The starting design is a 120-residue nanobody modelled against a C2 domain-containing protein from flowering plants (Mesangiospermae), possibly just one domain of that protein. It lies across the target's strands and neighbouring loops, using CDR2, CDR3 and a little framework. All structures and outcomes here are computed, with each design judged by a model's score for its interface rather than by experiment.

Target sequence: MPGTTYRCFSCLRVVSLVPLQLATAQGYAHRVKIEPSSLQYAILRHRRSASPTSVLQAMVPEMLGLLKVKVQRGFNLAVRDFWSSDPYVIVKMGKQKLKTRVVRRNTNPVWNEELTLSVEDPNLPVRLEVFDKDTFSLDDPMGRAEFDIRMLVEAVKMKLEGLPNGTIITTVTPCRKNCLAEVSRVYWSDGEVFQDLILRLRDVERGEVELKLRWVSTQSSRDL

Starting nanobody: EVQLVESGGGLVQPGGSLRLSCTTSTSLFSEYTMGWYRQAPGKQRELVASIFSSGRARYADSMKGRFTISRDNARNTVFLEMNNLTTEDTAVYYCNAYRGPWSPDDYDYWGQGTQVTVSS

Predicted complex (target, then binder):
């Protein structure tokens, strides 16, 4: 149904996992499906009656770090022009709005473009919109998605070291309430934490977008 | 390093069928997203089909209904079954393996390609 809004990160059944060897090494464990009220869902439900997240944010310094969003490629994006489309991607978080270049006449575009967001509140969703560039009118929407970065930030907080590159720290599973088309993996490589996302676009008849996230700590960022 | 070896290409008449296979050297095959791409003379390489580690397949619109991708994790092999071939399907077909973000050097692996020629 065109125009139907879908909330992508409020799924009750999404629970992160920490591999056993990581849990024992760091004394931290997080089980998938231990509770039907996932931490993310429980927090969102209670926020409407009291804003405890706002109080906690007021006690935290302004910036946690940088989120590098690599917009890798699109797959079978919707057609908005004759036979094809000229897609580009807008990424928003809070007041920030960034966009990729336009890829001409291609419904399977490869952008491989890295966009940088400053993160103050890791609980804010990152929103993604795909548009068809139109020369003479408003650009046509080609779908949208959103995701959160809580699992990425939690993995960074673990301060893991000395692991084999590509070690999977946790995963986020596709469900009806999120935009994931495949399992999203949070992993460690050479001192950095990454997350792969394949997002199914909403409010459109078809299309997926592939992203790679990377967290960058700064000297001015709060200790996580 | 992952090595990919395609086979099954050849000459076929229009309307015919062909099955490509791609075998990999890695014991980590089940973790990879496997894909088939093709490149016709004078054209850019294009996606034909992918199959995720979960078994979910994606097809470019032009191949929908004619081509089937499948994988056999026990044999470290991915297949592309192509039916109702036309002369426009003539191309070199490449096997691709992608595991995600190991490092830039391990991002994508490509085979040498196998020629498919559709001609009467």
């Amino acid at each position: 149904m065109p125009g139907t809004t879908y909330r992508c990160f409020s799924c009750l059944r999404v629970v992160s996992l920490v591999p056993l060897q990581l849990a024992t090494a760091q004394g931290y464990a997080h089980r998938v499906k231990i509770e039907p009220s996932s931490l993310q869902y429980a927090i969102l439900r209670h926020r409407r009656s009291a804003s405890p997240t706002s109080v906690l944010q007021a006690m935290v310094p302004e910036m946690l770090g940088l989120l590098k969003v690599k917009v890798q490629r699109g797959f079978n994006l919707a057609v908005r022009d004759f036979w094809s489309s000229d897609p580009y991607v807008i990424v928003k978080m809070g007041k920030q709005k960034l966009k990729t270049r336009v890829v001409r006449r291609n419904t399977n575009p490869v952008w491989n473009e890295e966009l940088t967001l400053s993160v103050e509140d890791p609980n804010l969703p990152v929103r993604l919109e795909v548009f068809d560039k139109d020369t003479f009118s408003l650009d046509d929407p080609m779908g949208r998605a959103e995701f959160d970065i809580r699992m990425l930030v939690e993995a960074v907080k673990m301060k893991l070291e000395g692991l084999p590159n590509g070690t999977i720290i946790t995963t986020v599973t596709p469900c009806r309430k999120n935009c994931l088309a495949e399992v999203s993996r949070v992993y460690w490589s050479d001192g950095e934490v990454f997350q792969d996302l394949i997002l199914r676009l909403r409010d459109v008849e078809r299309g997926e977008v592939e992203l790679k996230l990377r967290w960058v700590s700064t000297q001015s960022s709060r200790d996580l | 390093e992952v090595q990919l070896v395609e086979s099954g290409g050849g000459l076929v008449q229009p309307g015919g069928s062909l099955r490509l296979s791609c075998t990999t050297s890695t014991s980590l095959f089940s973790e990879y997203t496997m894909g088939w791409y093709r490149q016709a003379p004078g054209k850019q390489r294009e996606l034909v089909a992918s199959i995720f580690s979960s078994g979910r397949a994606r097809y470019a619109d032009s191949m929908k209904g004619r081509f089937t991708i499948s994988r056999d994790n026990a044999r470290n092999t991915v297949f592309l079954e192509m039916n109702n071939l036309t002369t426009e399907d003539t191309a070199v077909y490449y096997c691709n393996a992608y595991r995600g973000p190991w490092s830039p050097d391990d991002y994508d692996y490509w085979g040498q390609g196998t020629q498919v020629t559709v001609s009467s």

Numbering runs sequentially along each chain and follows no antibody scheme. In CDR2, S54, R56 and R58 face an acidic patch formed by the target's E182, E208 and E210, while F52 rests against the target's E182 and I198. In CDR3, P101 and W102 sit near the target's G166, Y187 and S189. The framework's L47 leans on the target's F75.

## Design 1: E31R, R99G, W102A

In CDR1, E31 grazes the target's R185. In CDR3, R99 has no lasting partner, and W102 packs against the target's N165 and G166, with a backbone hydrogen bond to S189. The triple mutant is predicted to bind more tightly and becomes the best design so far.

The pose shifts. R31 hydrogen-bonds to the backbone of the target's G166 and lies against I168, despite the like charge of R185 nearby. The binder's N96 and Y98 now engage the target's R73 and E210, respectively. Smaller side chains may let CDR3 settle differently, but this design cannot apportion the credit.

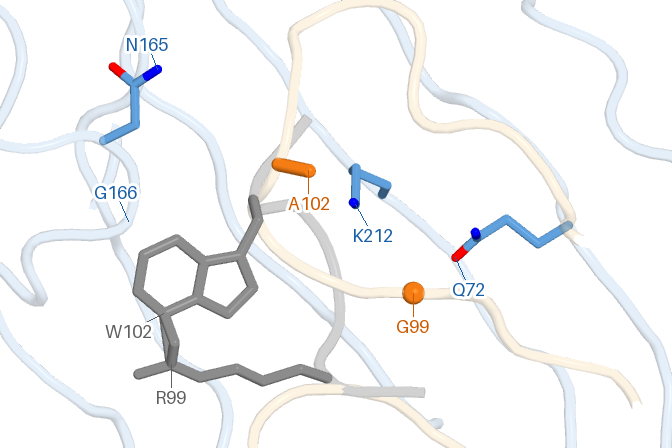
W102A and R99G near the target's Q72, N165, G166 and K212, with old side chains gray, new ones orange and target residues blue. Each close-up shows one of several predicted models, with close polar atoms joined by dashes; only those that persist from model to model count as bonds in the text.

## Design 2: R58N

R58, in CDR2, lies against the target's F75 and forms salt bridges with E208 and E210. With asparagine, the design is far inferior by the score, and the model cannot place it reliably. A short, neutral amide probably supplies neither the charge pairing nor enough surface to cover F75.

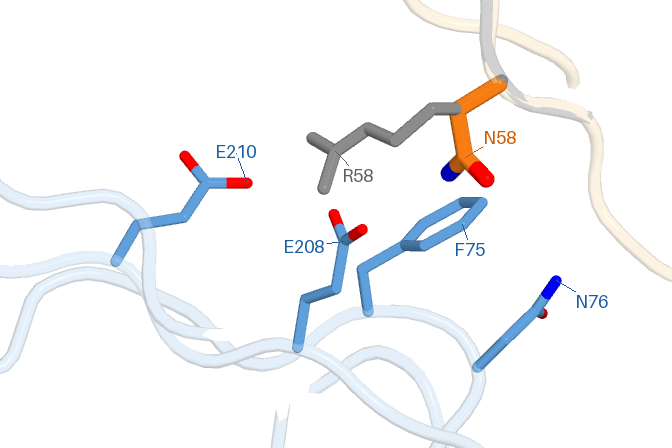
R58N laid onto the earlier pose, beside the target's F75, N76, E208 and E210.

## Design 3: R58H

The same arginine, spanning the target's F75 and glutamates, becomes histidine. Predicted binding is about unchanged, and R58 stays. The ring packs against the target's F75 and N76 and hydrogen-bonds to N108, though the salt bridges and some contacts elsewhere disappear. Covering F75 may matter more here than charge.

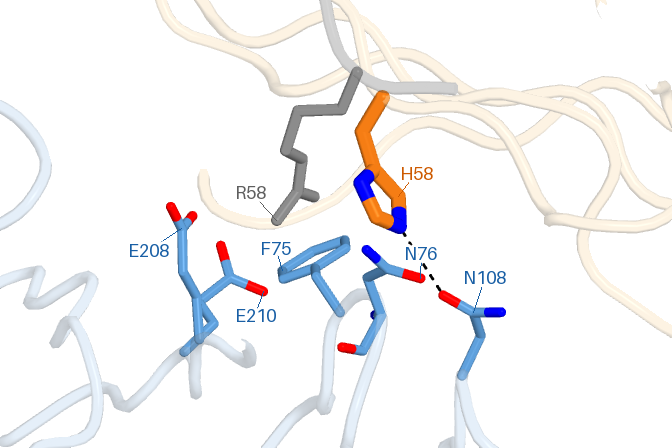
R58H with the target's F75, N76, N108, E208 and E210.

## Design 4: F52W, S103T

F52 rests on the target's E182 and I198, while S103 in CDR3 only brushes S189 and F194. The pair is predicted to bind much more weakly, with no dependable pose. Tryptophan may crowd CDR2, although threonine's effect cannot be separated out.

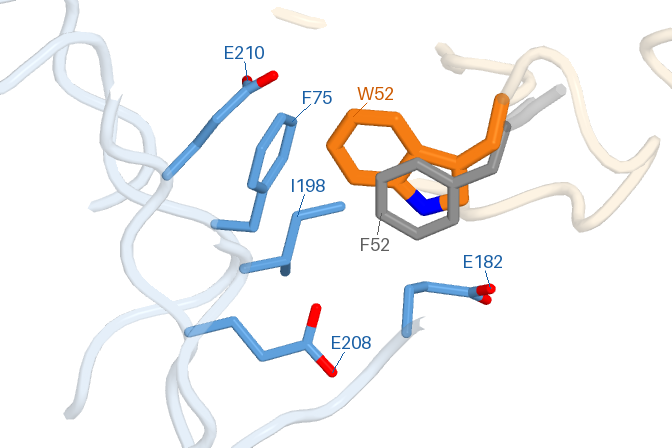
F52W near the target's F75, E182, I198, E208 and E210.

## Design 5: R56Y

R56 forms salt bridges with the target's E182 and E208, close to the positive R200. Tyrosine leaves the design far inferior by the score and without a credible placement. The lost charge pairing likely outweighs any relief from repulsion by R200.

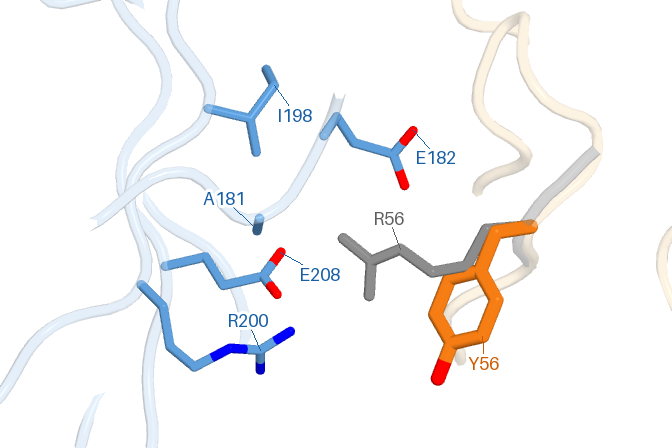
R56Y laid onto the earlier pose, among the target's A181, E182, I198, R200 and E208.

## Design 6: R56Q

Glutamine now replaces the arginine that bridges the target's E182 and E208. Again, much weaker binding is predicted and no reliable pose emerges. Glutamine is flexible and can donate hydrogen bonds, so this position seems to need arginine's charge or reach.

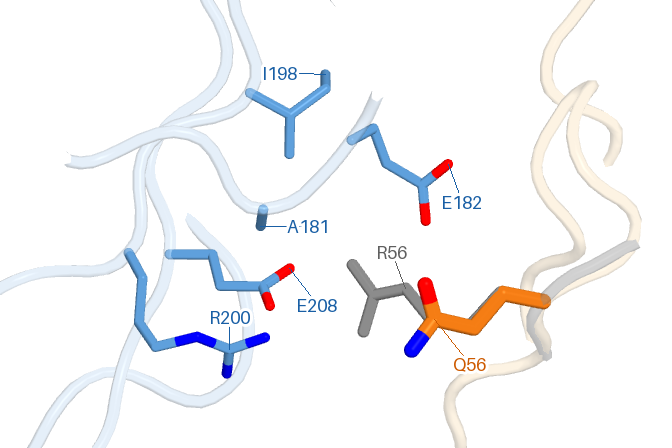
R56Q superimposed on the earlier pose, with the target's A181, E182, I198, R200 and E208.

## Design 7: Y98V, G99K

In CDR3, Y98 packs against the target's R73 and E210 and hydrogen-bonds to E210. G99 lightly touches the target's Q72, D196 and K212. This design is inferior by the score.

V98 hardly reaches its partners, and K99 only skims the target's K212. The binder's N96, G100 and D108 also lose hydrogen bonds. Removing the ring, or putting lysine beside lysine, could have loosened the loop.

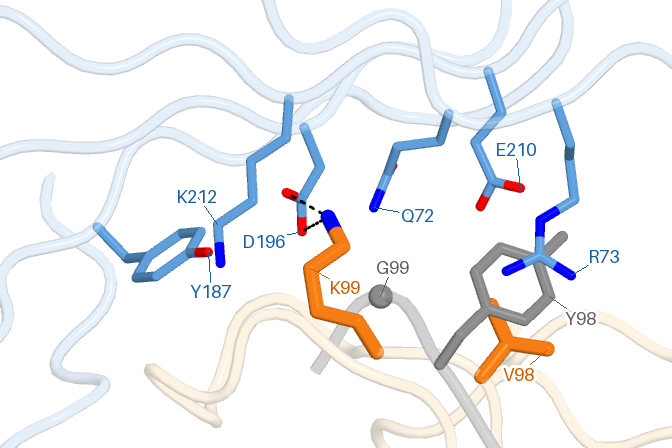
Y98V and G99K near the target's Q72, R73, Y187, D196, E210 and K212.

## Design 8: S54D

S54, in CDR2, hydrogen-bonds to the target's E182. The aspartate variant is predicted to bind far more weakly, and its position is uncertain. A likely cause is that a small hydrogen-bond donor has become a negative charge facing another negative charge.

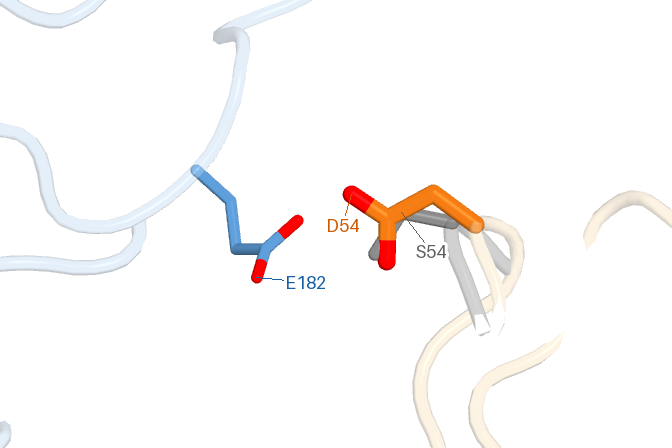
S54D laid onto the earlier pose, next to the target's E182.

## Design 9: S53G, Y59W, P101E

In CDR2, S53 hydrogen-bonds to the target's R185, and the backbone of Y59 to N76. P101 rests against the target's G166 and Y187. The score is much the same, and the mutations are not kept.

G53 and E101 have no persistent partners, W59 just grazes the target's F75, and several other contacts vanish. The contacts do not explain why the score holds.

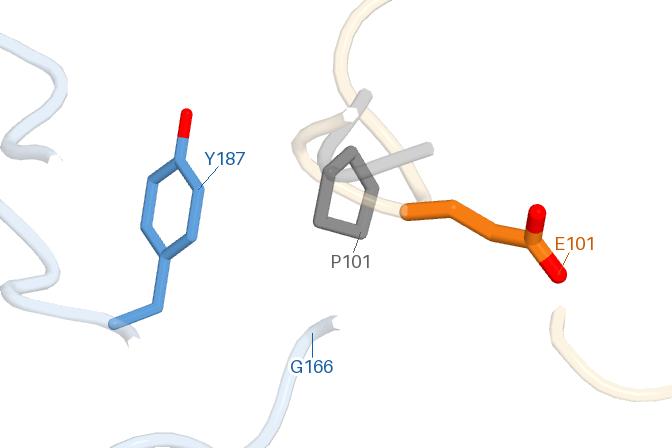
P101E beside the target's G166 and Y187.

## Design 10: S54N, G100E

S54 hydrogen-bonds to the target's E182, and the backbone of G100, in CDR3, to K212. Changing both gives a design far inferior by the score, with no trustworthy pose. Asparagine may fit poorly where serine sat, or the loop may miss glycine's flexibility.

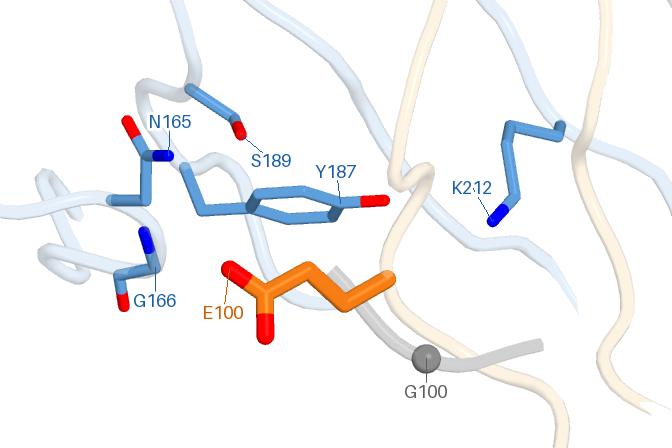
G100E near the target's N165, G166, Y187, S189 and K212.

## Design 11: F52R

F52 lies on the target's E182 and I198, at the edge of the acidic patch. Arginine here is predicted to bind more tightly, making this the best design so far.

R52 still packs against the target's I198 and adds salt bridges to E182, E208 and E210. Its hydrocarbon stem seems to stand in for the ring while its charged tip reaches the glutamates.

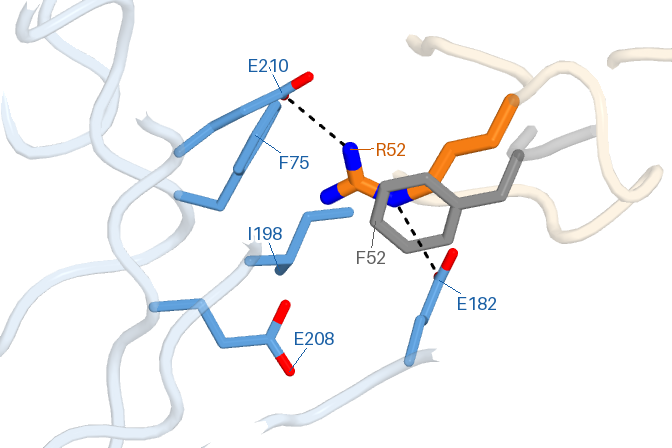
F52R with the target's F75, E182, I198, E208 and E210.

## Design 12: S53F, R58F, G99S

In the best design so far, S53 skims the target's R185, R58 covers F75 and pairs with E208, and G99 brushes Q72, D196 and K212. The variant is level by the score and is set aside.

F53 packs against the target's E182, R185 and I198, F58 lies on F75 and E208, and S99 contributes little. As with histidine, a ring at 58 appears tolerable, though F53 may be compensating for the lost salt bridge.

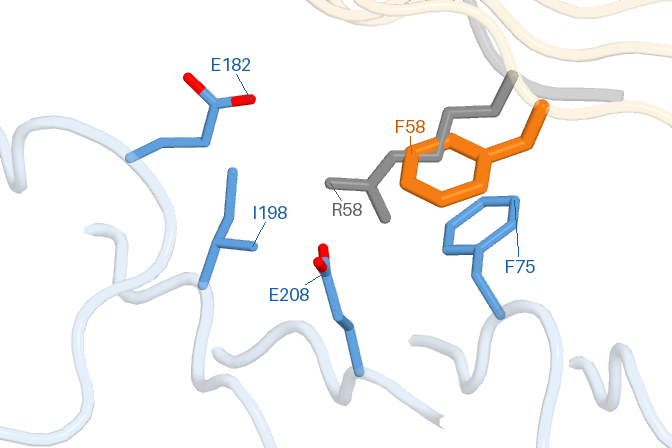
R58F near the target's F75, E182, I198 and E208.

## Design 13: S50T, R52W

S50, in CDR2, has no regular partner, while R52 pairs with the target's glutamates and rests on I198. Weaker binding is predicted for the double mutant.

T50 makes only glancing contact with the target's F75. W52 packs against the target's E182, D196 and I198 but cannot form salt bridges. Both designs carrying W52 lose ground, which suggests excess bulk, though neither tests it alone.

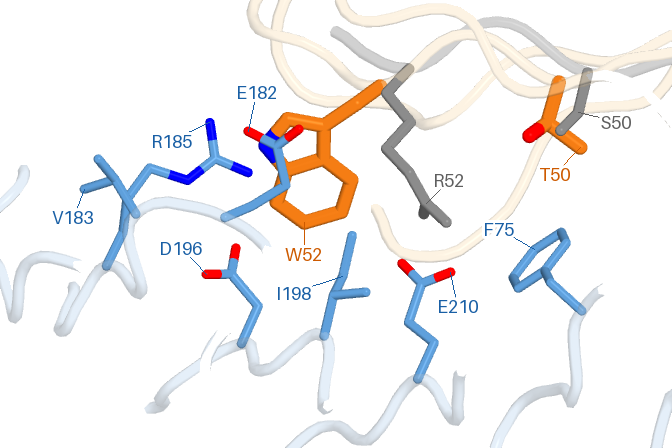
R52W and S50T among the target's F75, E182, V183, R185, D196, I198 and E210.

## Design 14: R52I, G100E, P101W

R52 contacts the target's acidic patch and I198, G100 bonds through its backbone to K212, and P101 leans on G166. Predicted binding stays about the same, so the best design so far stands.

I52 packs against the target's E182 and I198. W101 lies on the target's I168 and R185 and makes a backbone hydrogen bond to Y187, perhaps offsetting the lost salt bridges. E100 preserves the backbone bond to K212. Its tolerance here points toward S54N as the problem in design 10, although the surrounding mutations differ.

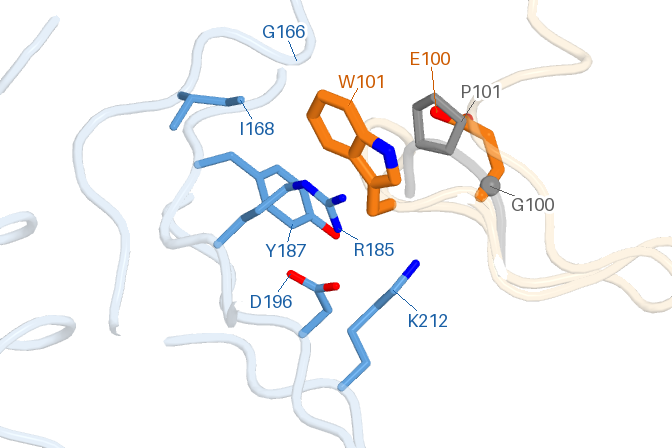
P101W and G100E, with the old binder laid onto the new pose, near the target's G166, I168, R185, Y187, D196 and K212.

## Design 15: A102W

A102 nestles against the target's Y187, F194 and K212, with a backbone hydrogen bond to S189. Restoring the original tryptophan is predicted to make binding far weaker.

W102 gives up those contacts and packs against the target's N165 instead. It probably cannot fit where alanine sits, which supports a role for W102A in design 1.

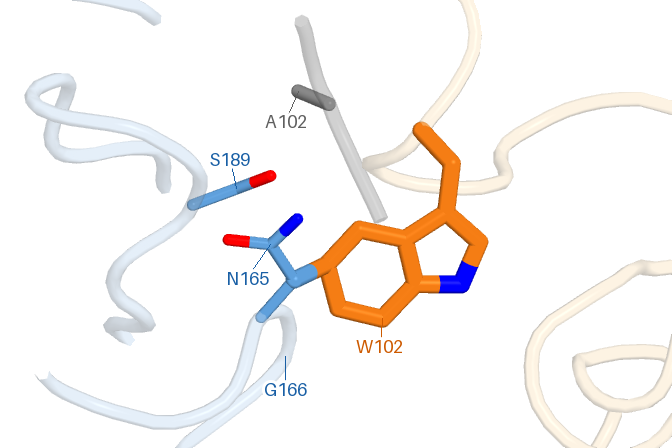
A102W, with the old binder laid onto the new pose, beside the target's N165, G166 and S189.

## Design 16: Y98H

Y98 lies against the target's R73 and E210 and hydrogen-bonds to the latter. By the score, histidine is far inferior.

H98 packs against and hydrogen-bonds to the target's R73 but no longer reaches E210. The binder's N96, A102 and D106 also lose polar contacts. Together with design 7, this suggests that tyrosine's length and hydroxyl help anchor CDR3.

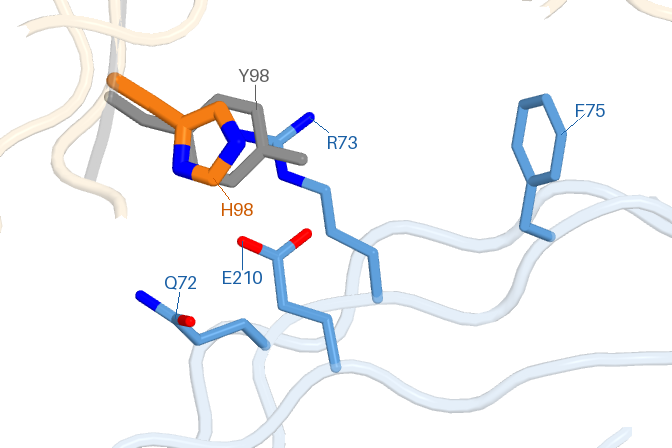
Y98H with the target's Q72, R73, F75 and E210.

## Design 17: R52L, Y107N

R52 forms salt bridges with the target's E182, E208 and E210 and packs against I198. Y107, in CDR3, touched the target's Q72 at the start but now has no stable contact. This design is far superior by the score and is kept.

L52 packs against the target's E182 and I198, and N107 only brushes K70. Leucine may fit neatly while easing the crowding of positive charge beside the binder's R56 and R58. Still, the contacts do not account for so large a gain, and either mutation could be responsible.

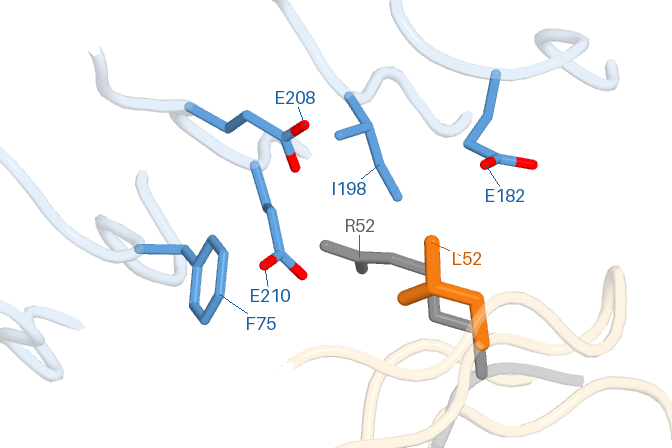
R52L near the target's F75, E182, I198, E208 and E210.

## What the predictions favor

Design 17 is the best overall, carrying E31R, F52L, R99G, W102A and Y107N. It is predicted to bind much more tightly than the start, with a confidently modelled interface.

Final nanobody: EVQLVESGGGLVQPGGSLRLSCTTSTSLFSRYTMGWYRQAPGKQRELVASILSSGRARYADSMKGRFTISRDNARNTVFLEMNNLTTEDTAVYYCNAYGGPASPDDNDYWGQGTQVTVSS

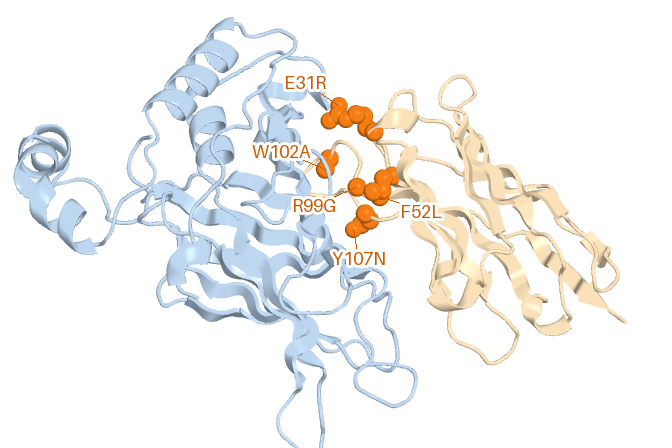
The final complex, with the target pale blue, the binder pale orange and side chains that differ from the start as orange spheres.

At the target's acidic patch, the predictions favor a small hydrogen-bond donor at binder position 54 and arginine at 56. Position 58 needs to cover the target's F75, using arginine or a ring. Position 52 packs against the target's I198: arginine improves on phenylalanine, and leucine does best when paired with N107.

In CDR3, the predictions favor tyrosine at 98, spanning the target's R73 and E210, and alanine at 102, where the backbone can bond to the target's Y187 and S189. G99 and R31 belong to the best design, but neither is tested alone.

The changes to avoid are aspartate and probably asparagine at 54, neutral replacements at 56, asparagine at 58, shorter side chains at 98, and tryptophan at 102 and probably at 52.